The target was a DUF1659 domain-containing protein from Clostridium.

Target sequence: MAISSIKTSSSVLLTYKDGVNSKGEAIYKNQRFSKIKVVAKDEDVYSIAGAMANLLMNDVTEITREDKSKLIEA

Starting nanobody (the binder), numbered sequentially: QVQLVESGGGLVQAGGSLRLSCAASGYLDSYLVVGWFRQAPGKEREGVAAMRLSSGTTLYADSVKGRFTISRDKGKNTVYLQMDSLKPEDTATYYCAAPKSPRSRRDWAQWGQGTQVTVSS

Here is the predicted structure of the unmutated complex.
């Protein structure tokens, strides 16, 4: 039995520091960008997400690519 | 430095469409990222859509996915934002911007005046 996967969607999640709360603790927020073609190269995704984040705020701590795949029996 | 000027905003009823233009006064480098951003009064500026010009790779904010399309006219210094199925929540001043590099820590500090989009219910 052969099981394969087919990538069906791609998105990117940015995690960034967005100030501090009343206790002085860092506030982290996420922003998701979707409708990325599943064949898009990681370099392109990183470049675009990083550029967008740097224009809006300076404290990006993580860039995560999220891919969804359908598992099928071949 | 490339200067980018937004146009095409206006007043439209919910469910309607608008096409924004981002005209460049200089040469757009094929490795450049161009993004659309928006800001409503009293709210933080947010990213809407972006494109890496060399590859055509695009990203969209979740709030606009399926409704907005960023594109570039081949051979022209213009990037577009097609906005379909507009909602009152899309009301904002829209800006286009291009950072110098994804690795640069320098802000693109001088946002233009933007173009106003107002969606009435």
């Amino acid at each position: 039995m052969a099981i394969s996967s087919i990538k069906t969607s791609s998105s990117v999640l940015l995690t960034y520091k967005d100030g501090v709360n009343s206790k002085g603790e860092a506030i982290y927020k996420n922003q998701r960008f979707s409708k990325i073609k599943v064949v898009a190269k990681d370099e392109d995704v990183y470049s675009i997400a990083g550029a967008m984040a740097n224009l809006l705020m300076n404290d990006v701590t993580e860039i995560t690519r999220e891919d969804k795949s359908k598992l099928i029996e071949a | 430095q490339v200067q980018l000027v937004e146009s095409g905003g206006g007043l439209v009823q919910a469910g309607g469409s608008l096409r924004l233009s981002c005209a460049a006064s200089g040469y757009l480098d094929s490795y450049l990222v161009v993004g659309w951003f928006r800001q409503a009064p009293g709210k933080e500026r947010e990213g809407v859509a972006a494109m890496r010009l060399s590859s055509g790779t695009t990203l969209y904010a979740d709030s606009v996915k399926g409704r907005f399309t960023i594109s570039r006219d081949k051979g022209k210094n213009t990037v577009y934002l097609q906005m379909d199925s507009l909602k009152p929540e899309d009301t904002a001043t829209y800006y286009c911007a291009a950072p110098k590099s994804p690795r640069s820590r320098r802000d693109w500090a001088q946002w233009g005046q933007g173009t106003q989009v107002t969606v009435s219910s």

All structures and binding outcomes here were predictions, with no experimental measurements behind them.

## Pro102→Ala

Pro102, in the binder's CDR3, made a backbone hydrogen bond to target Asn54. Following Pro102→Ala, the target was predicted to be bound about as well as by the starting design, which remained the baseline. Alanine only grazed Asn54, suggesting that the bond mattered little.

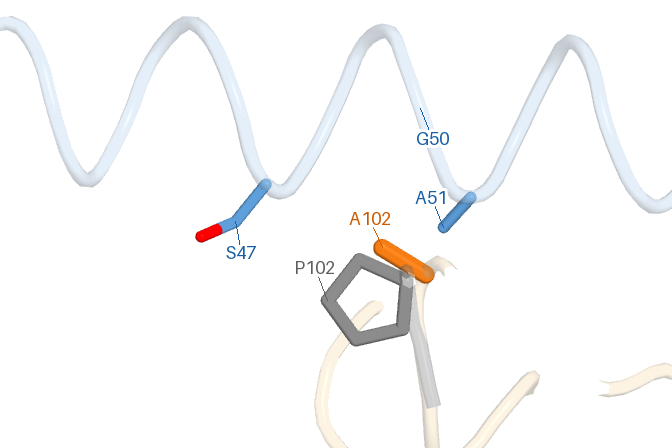
Pro102→Ala near target Ser47, Gly50 and Ala51, with the old side chain gray, the new one orange and target residues blue. Each close-up shows one of several predicted models, with close polar atoms joined by dashes; the description keeps to bonds found in a majority of the models.

## Ser55→His

Ser55, in CDR2, hydrogen-bonded to Asp44 on the target's helix. Predicted binding strength for Ser55→His was lower than for the baseline. No reliable pose emerged, but the larger ring may have fitted poorly where a small hydroxyl had met the carboxylate.

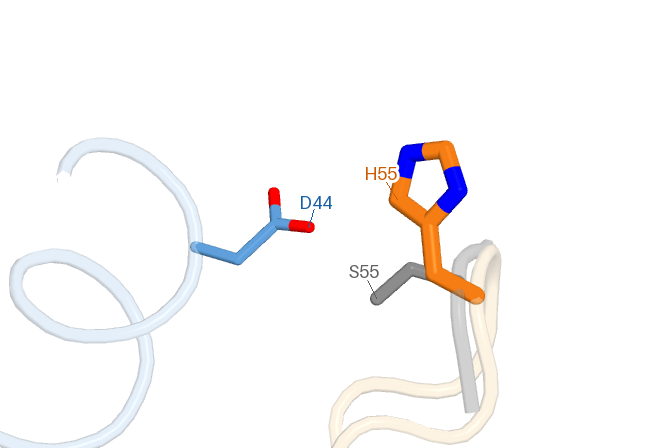
Ser55→His beside target Asp44.

## Thr57→Ser and Leu59→Phe

In CDR2, Thr57 hydrogen-bonded to target Asp44 and touched Ile48, while Leu59 lay against the target's hydrophobic Val12, Phe33, Ile36, Ile48 and Ala49. This mutant was predicted to bind far worse and could not be placed with confidence. Either the lost methyl group or the rigid ring might have spoiled the packing.

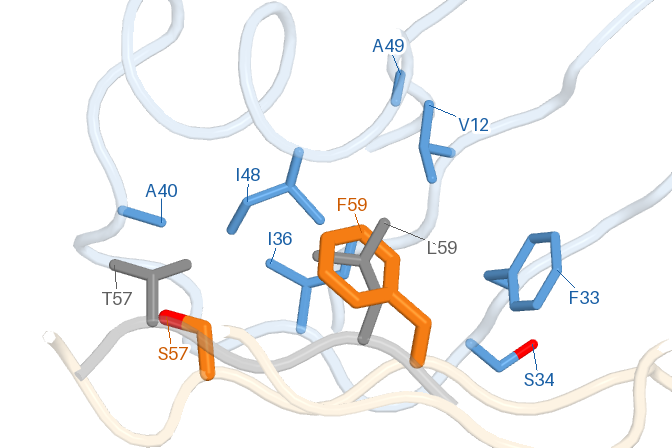
Thr57→Ser and Leu59→Phe among target Phe33, Ile36 and Ile48.

## Thr57→Arg and Ala97→Ile

Arginine replaced the threonine bonded to target Asp44, and isoleucine replaced a CDR3 alanine that brushed target Leu55. The pair counted as a loss for predicted binding. The pose was uncertain, and added bulk at either site could have been responsible.

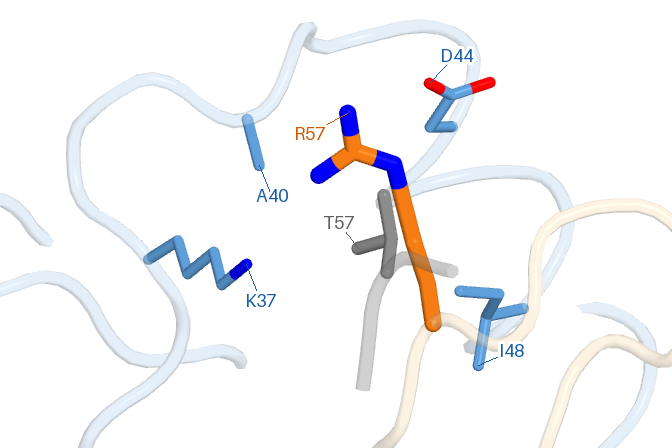
Thr57→Arg near target Lys37, Asp44 and Ile48.

## Ser55→Pro and Leu59→Arg

These substitutions altered the binder's hydroxyl at target Asp44 and its leucine in the hydrophobic patch around target Phe33. As modeled, they greatly impaired binding. No dependable pose resulted, though proline cannot donate serine's hydrogen bond and burying a charge among nonpolar groups is usually costly.

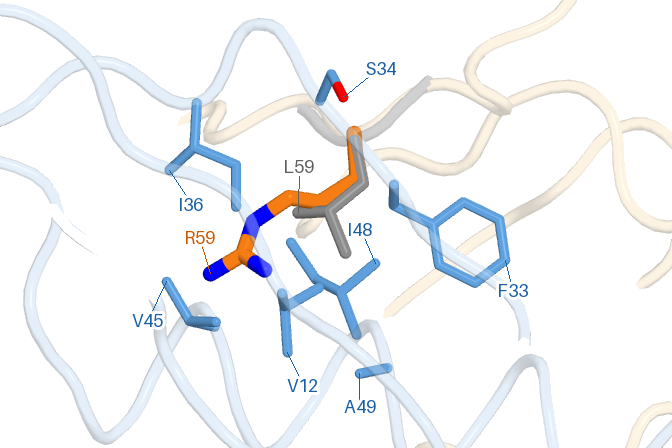
Leu59→Arg, laid onto the earlier design's pose, among target Phe33, Ile36 and Ile48.

## Thr58→Val

Thr58, in CDR2, only skimmed target Lys35, Ile36 and Ile48. Following Thr58→Val, the target was expected to be bound better, and this mutant became the baseline. Valine also made little contact. Binder Arg52 reached target Glu43, while Tyr60 and Asp62 lost backbone bonds to the target's strand and Asp62 gained a bond to the Ser34 backbone. These shifts did not clearly explain the gain.

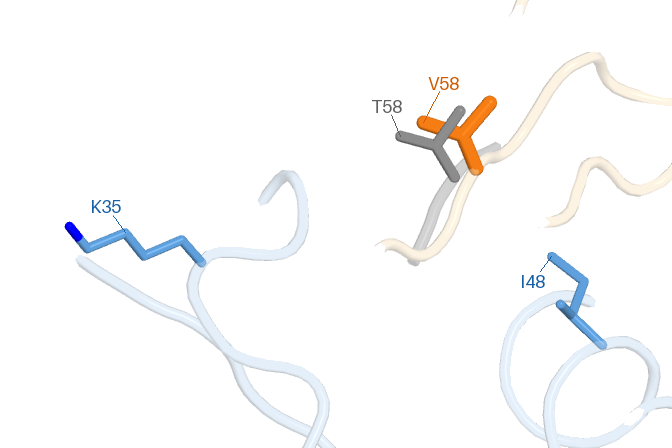
Thr58→Val near target Lys35 and Ile48.

## Ala50→Val and Thr57→Phe

Ala50, in CDR2, rested on target Met52, and Thr57 bonded to target Asp44. Computed binding strength for the double mutant fell far below the baseline. Valine added target Ile48, and phenylalanine met target Ala40, Val45 and Ile48, but the Asp44 bond vanished and binder Val33, Arg45 and Arg52 lost helix contacts. The extra bulk may have displaced the helix.

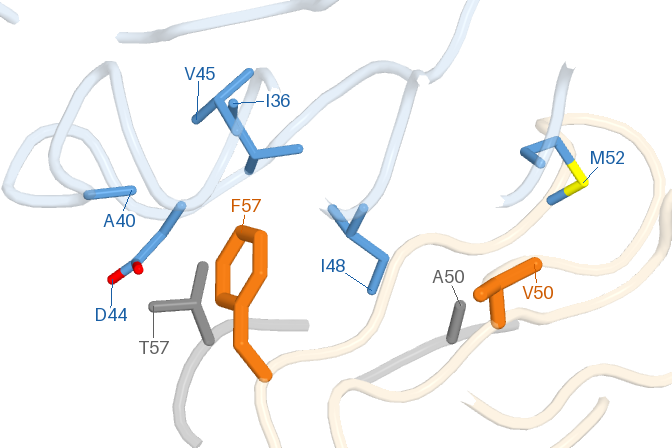
Ala50→Val and Thr57→Phe among target Asp44, Ile48 and Met52.

## Leu59→Met and Ser101→Pro

Leu59 sat against target Phe33, Ile36, Ile48 and Ala49, while Ser101 in CDR3 hardly reached target Asn54. The mutant was predicted to bind better, and both substitutions entered the baseline. Methionine kept leucine's partners and added target Met52, and binder Tyr60 regained its backbone bond to target Ser34. Proline made no lasting contact. A flexible chain may have filled the patch better, or proline may have stiffened its loop.

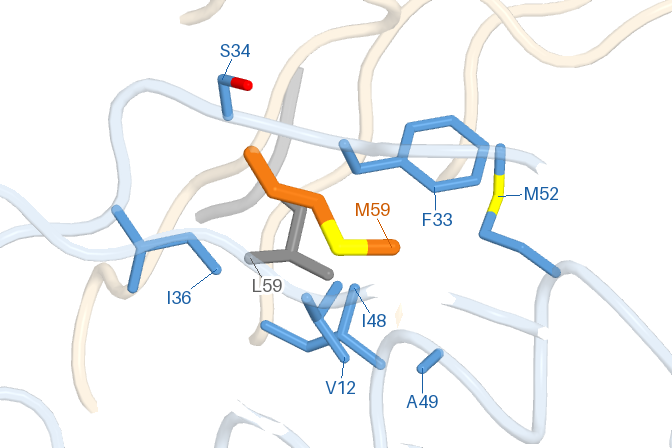
Leu59→Met among target Phe33, Ile36, Ile48 and Met52.

## Arg52→Asn

Arg52, in CDR2, formed a salt bridge with target Asp44 and lay along Ser47 and Ile48. Arg52→Asn rated as neutral for predicted binding and was not kept. Asparagine hydrogen-bonded to Asp44, so an uncharged polar partner apparently sufficed.

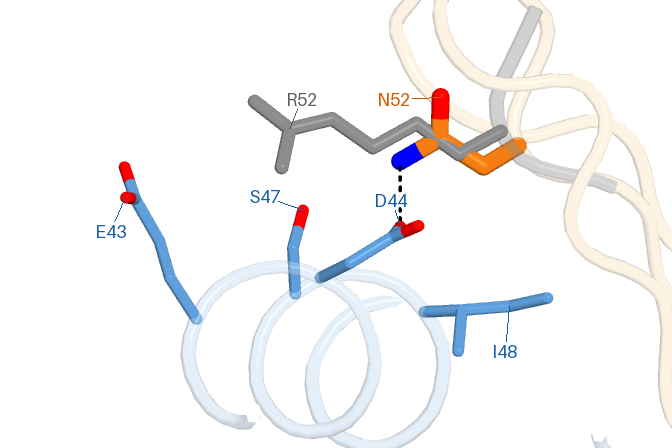
Arg52→Asn near target Asp44, Ser47 and Ile48.

## Ser55→Ile and Arg105→Leu

Ser55 bonded to target Asp44, whereas Arg105 in CDR3 scarcely touched target Asn54. The modeled pair appeared to impair binding. Leu105 stayed peripheral, and Ile55 met Asp44 without a hydrogen bond. Binder Arg52 and Thr57 also lost interactions with Asp44, and binder Glu44 approached the like-charged target Asp18. Disruption around Asp44 was a plausible cause, though neither substitution was tested alone.

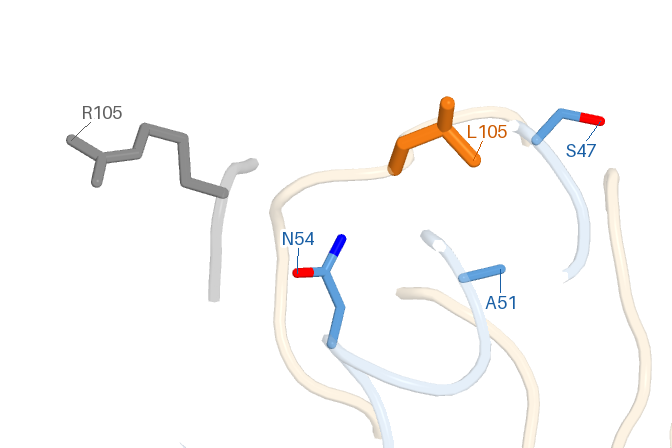
Arg105→Leu near target Ser47, Ala51 and Asn54, with the old binder laid onto the new pose.

## Val58→Tyr

Binder Val58 lightly touched target Lys35 and Ile36. Following Val58→Tyr, predicted binding matched the baseline, so valine stayed. Tyrosine also brushed target Lys37 and Ile48 without packing firmly, suggesting room to spare at this edge.

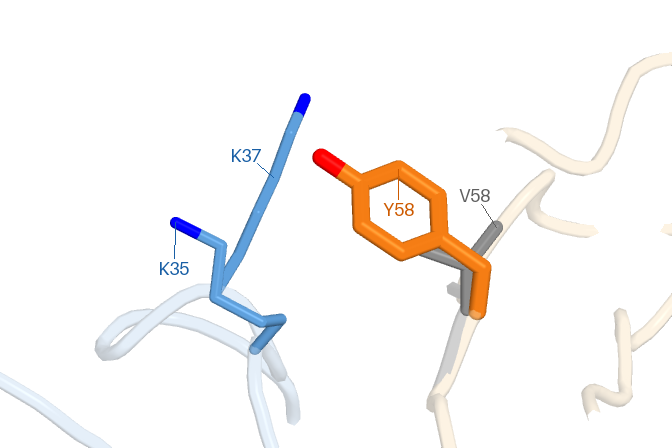
Val58→Tyr near target Lys35 and Lys37.

## Gly35→Leu

Gly35, in CDR1, made only marginal contact with target Met52. Predicted binding strength for Gly35→Leu was higher, making it the new baseline. Leucine nestled against Ala51, Met52 and Leu55 on the target's helix, while binder Phe37 and Ala50 gave up Met52. It probably filled a hydrophobic gap that glycine had left open.

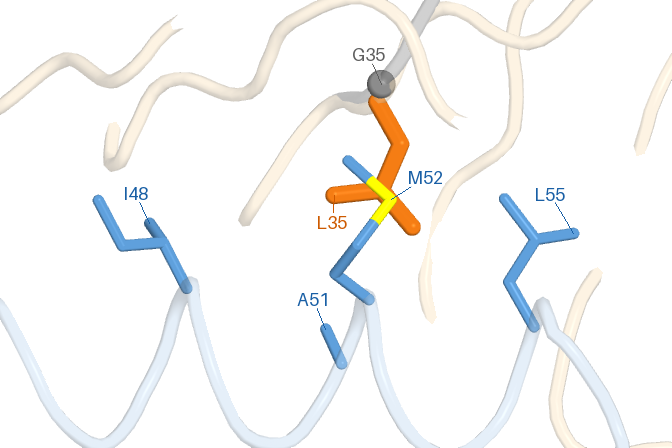
Gly35→Leu beside target Ala51, Met52 and Leu55.

## Val33→Ile and Trp108→Asn

Val33 in CDR1 contacted target Ser47, Ile48 and Ala51, and Trp108 in CDR3 covered target Ala51, Asn54 and Leu55. The mutant was expected to bind about the same and was set aside. Isoleucine retained valine's partners, while asparagine had no steady contact. Binder Phe37 regained target Met52 and Leu56, and binder Arg106 bonded to the Leu56 backbone, perhaps offsetting the missing ring.

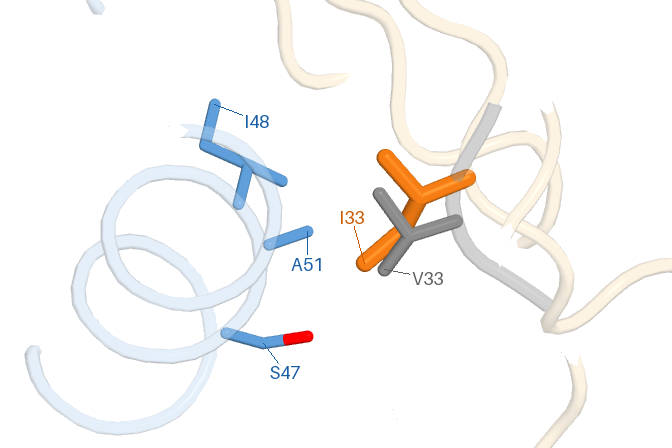
Val33→Ile beside target Ser47, Ile48 and Ala51.

## Arg52→Asn with Leu35 present

Binder Arg52 now combined its salt bridge to target Asp44 with a hydrogen bond to Ser47. Arg52→Asn again counted as neutral for computed binding, and arginine stayed. Asparagine bonded to Ser47, further suggesting that the charge was dispensable.

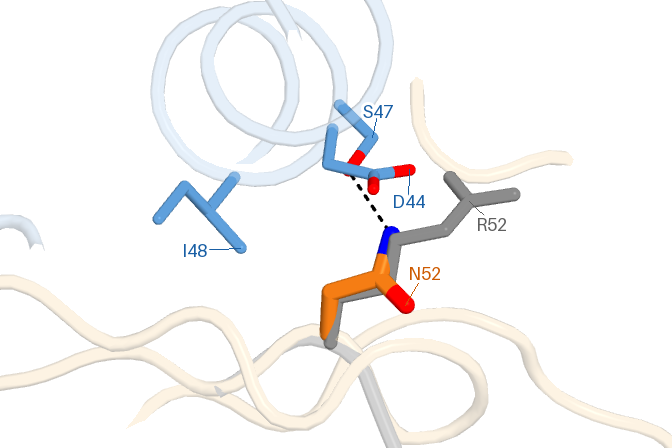
Arg52→Asn near target Asp44, Ser47 and Ile48.

## Leu35→Tyr and Met59→Ser

Binder Leu35 packed against the target's helix, and Met59 occupied the patch between helix and strand. Modeled together, the substitutions severely impaired binding. No convincing pose was found. Tyrosine may have crowded the helix, or serine may have left the patch unfilled.

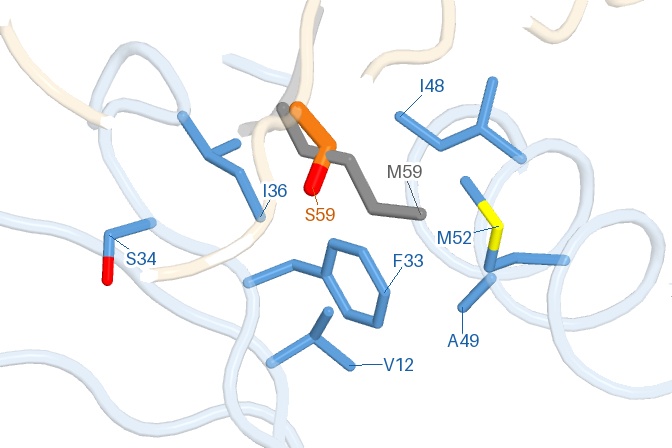
Met59→Ser, laid onto the earlier design's pose, among target Phe33, Ile36, Ile48 and Met52.

## Met59→Trp

Binder Met59 touched target Phe33, Ile36, Ile48, Ala49 and Met52. Following Met59→Trp, the target was predicted to be bound far worse. Tryptophan kept these partners except Ala49, but binder Tyr60 lost its backbone bond to target Ser34 and Ala61 left target Phe33. The large ring probably pried the neighboring framework off the strand.

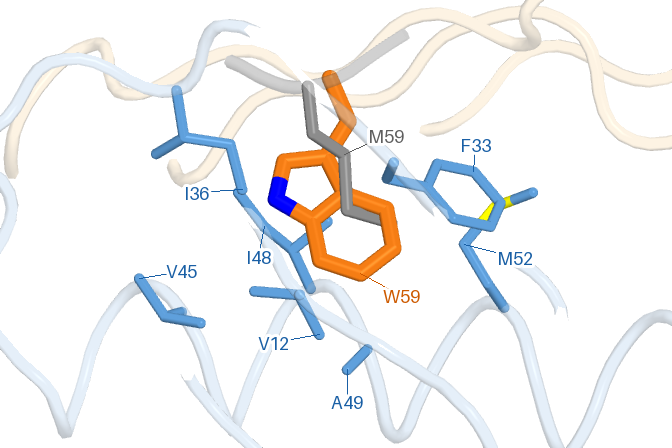
Met59→Trp among target Phe33, Ile36, Ile48 and Met52.

## Val58→Thr and Met59→Leu

These substitutions restored the binder's starting residues at the lightly contacting position 58 and at position 59 in the hydrophobic patch. Predicted binding strength was far lower than for the baseline. Threonine remained peripheral, while leucine missed target Ala49 and Met52. Poorer filling of the patch was a plausible cause, but threonine, previously bettered by valine, could also have contributed.

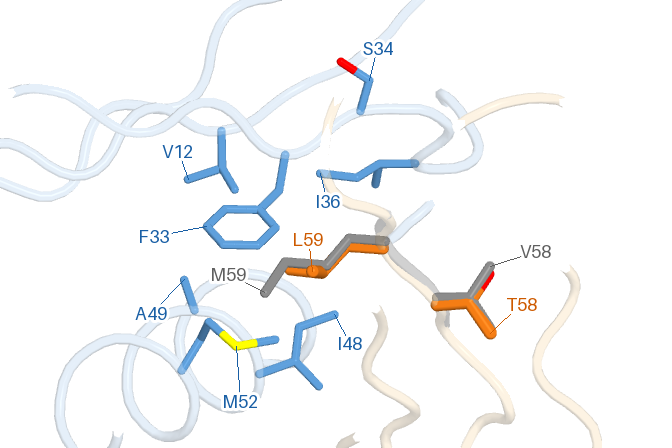
Val58→Thr and Met59→Leu near target Phe33, Ala49 and Met52.

## The resulting design

The best design carried Gly35→Leu, Thr58→Val, Leu59→Met and Ser101→Pro. It had a confidently modeled interface and was predicted to bind far better than the start.

Final sequence: QVQLVESGGGLVQAGGSLRLSCAASGYLDSYLVVLWFRQAPGKEREGVAAMRLSSGTVMYADSVKGRFTISRDKGKNTVYLQMDSLKPEDTATYYCAAPKPPRSRRDWAQWGQGTQVTVSS

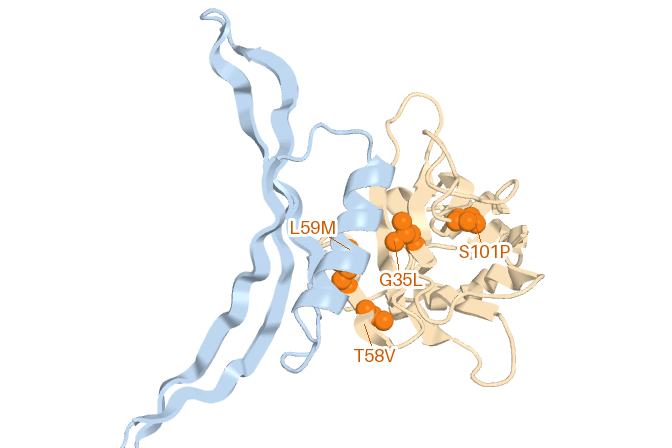
The final complex, with the target pale blue, the binder pale orange and the substituted side chains as orange spheres.

## What the target favored

The predictions favored well-fitted aliphatic side chains on the target's hydrophobic surface: leucine at binder position 35 against Ala51, Met52 and Leu55, and methionine at 59 among Phe33, Ile36, Ile48, Ala49 and Met52. Beside these, binder Tyr60 paired with the backbone of target Ser34. Near target Asp44, they favored keeping the binder's small, polar Ser55 and Thr57, while position 52 accepted arginine or asparagine. Valine or tyrosine suited position 58, and the tested changes at 102 and 108 were tolerated, the latter alongside Val33→Ile.

The predictions argued against tryptophan at 59 and histidine at 55. Mutants with phenylalanine, arginine or serine at 59, bulky residues at 57, or tyrosine at 35 also fared poorly, although each carried a second substitution.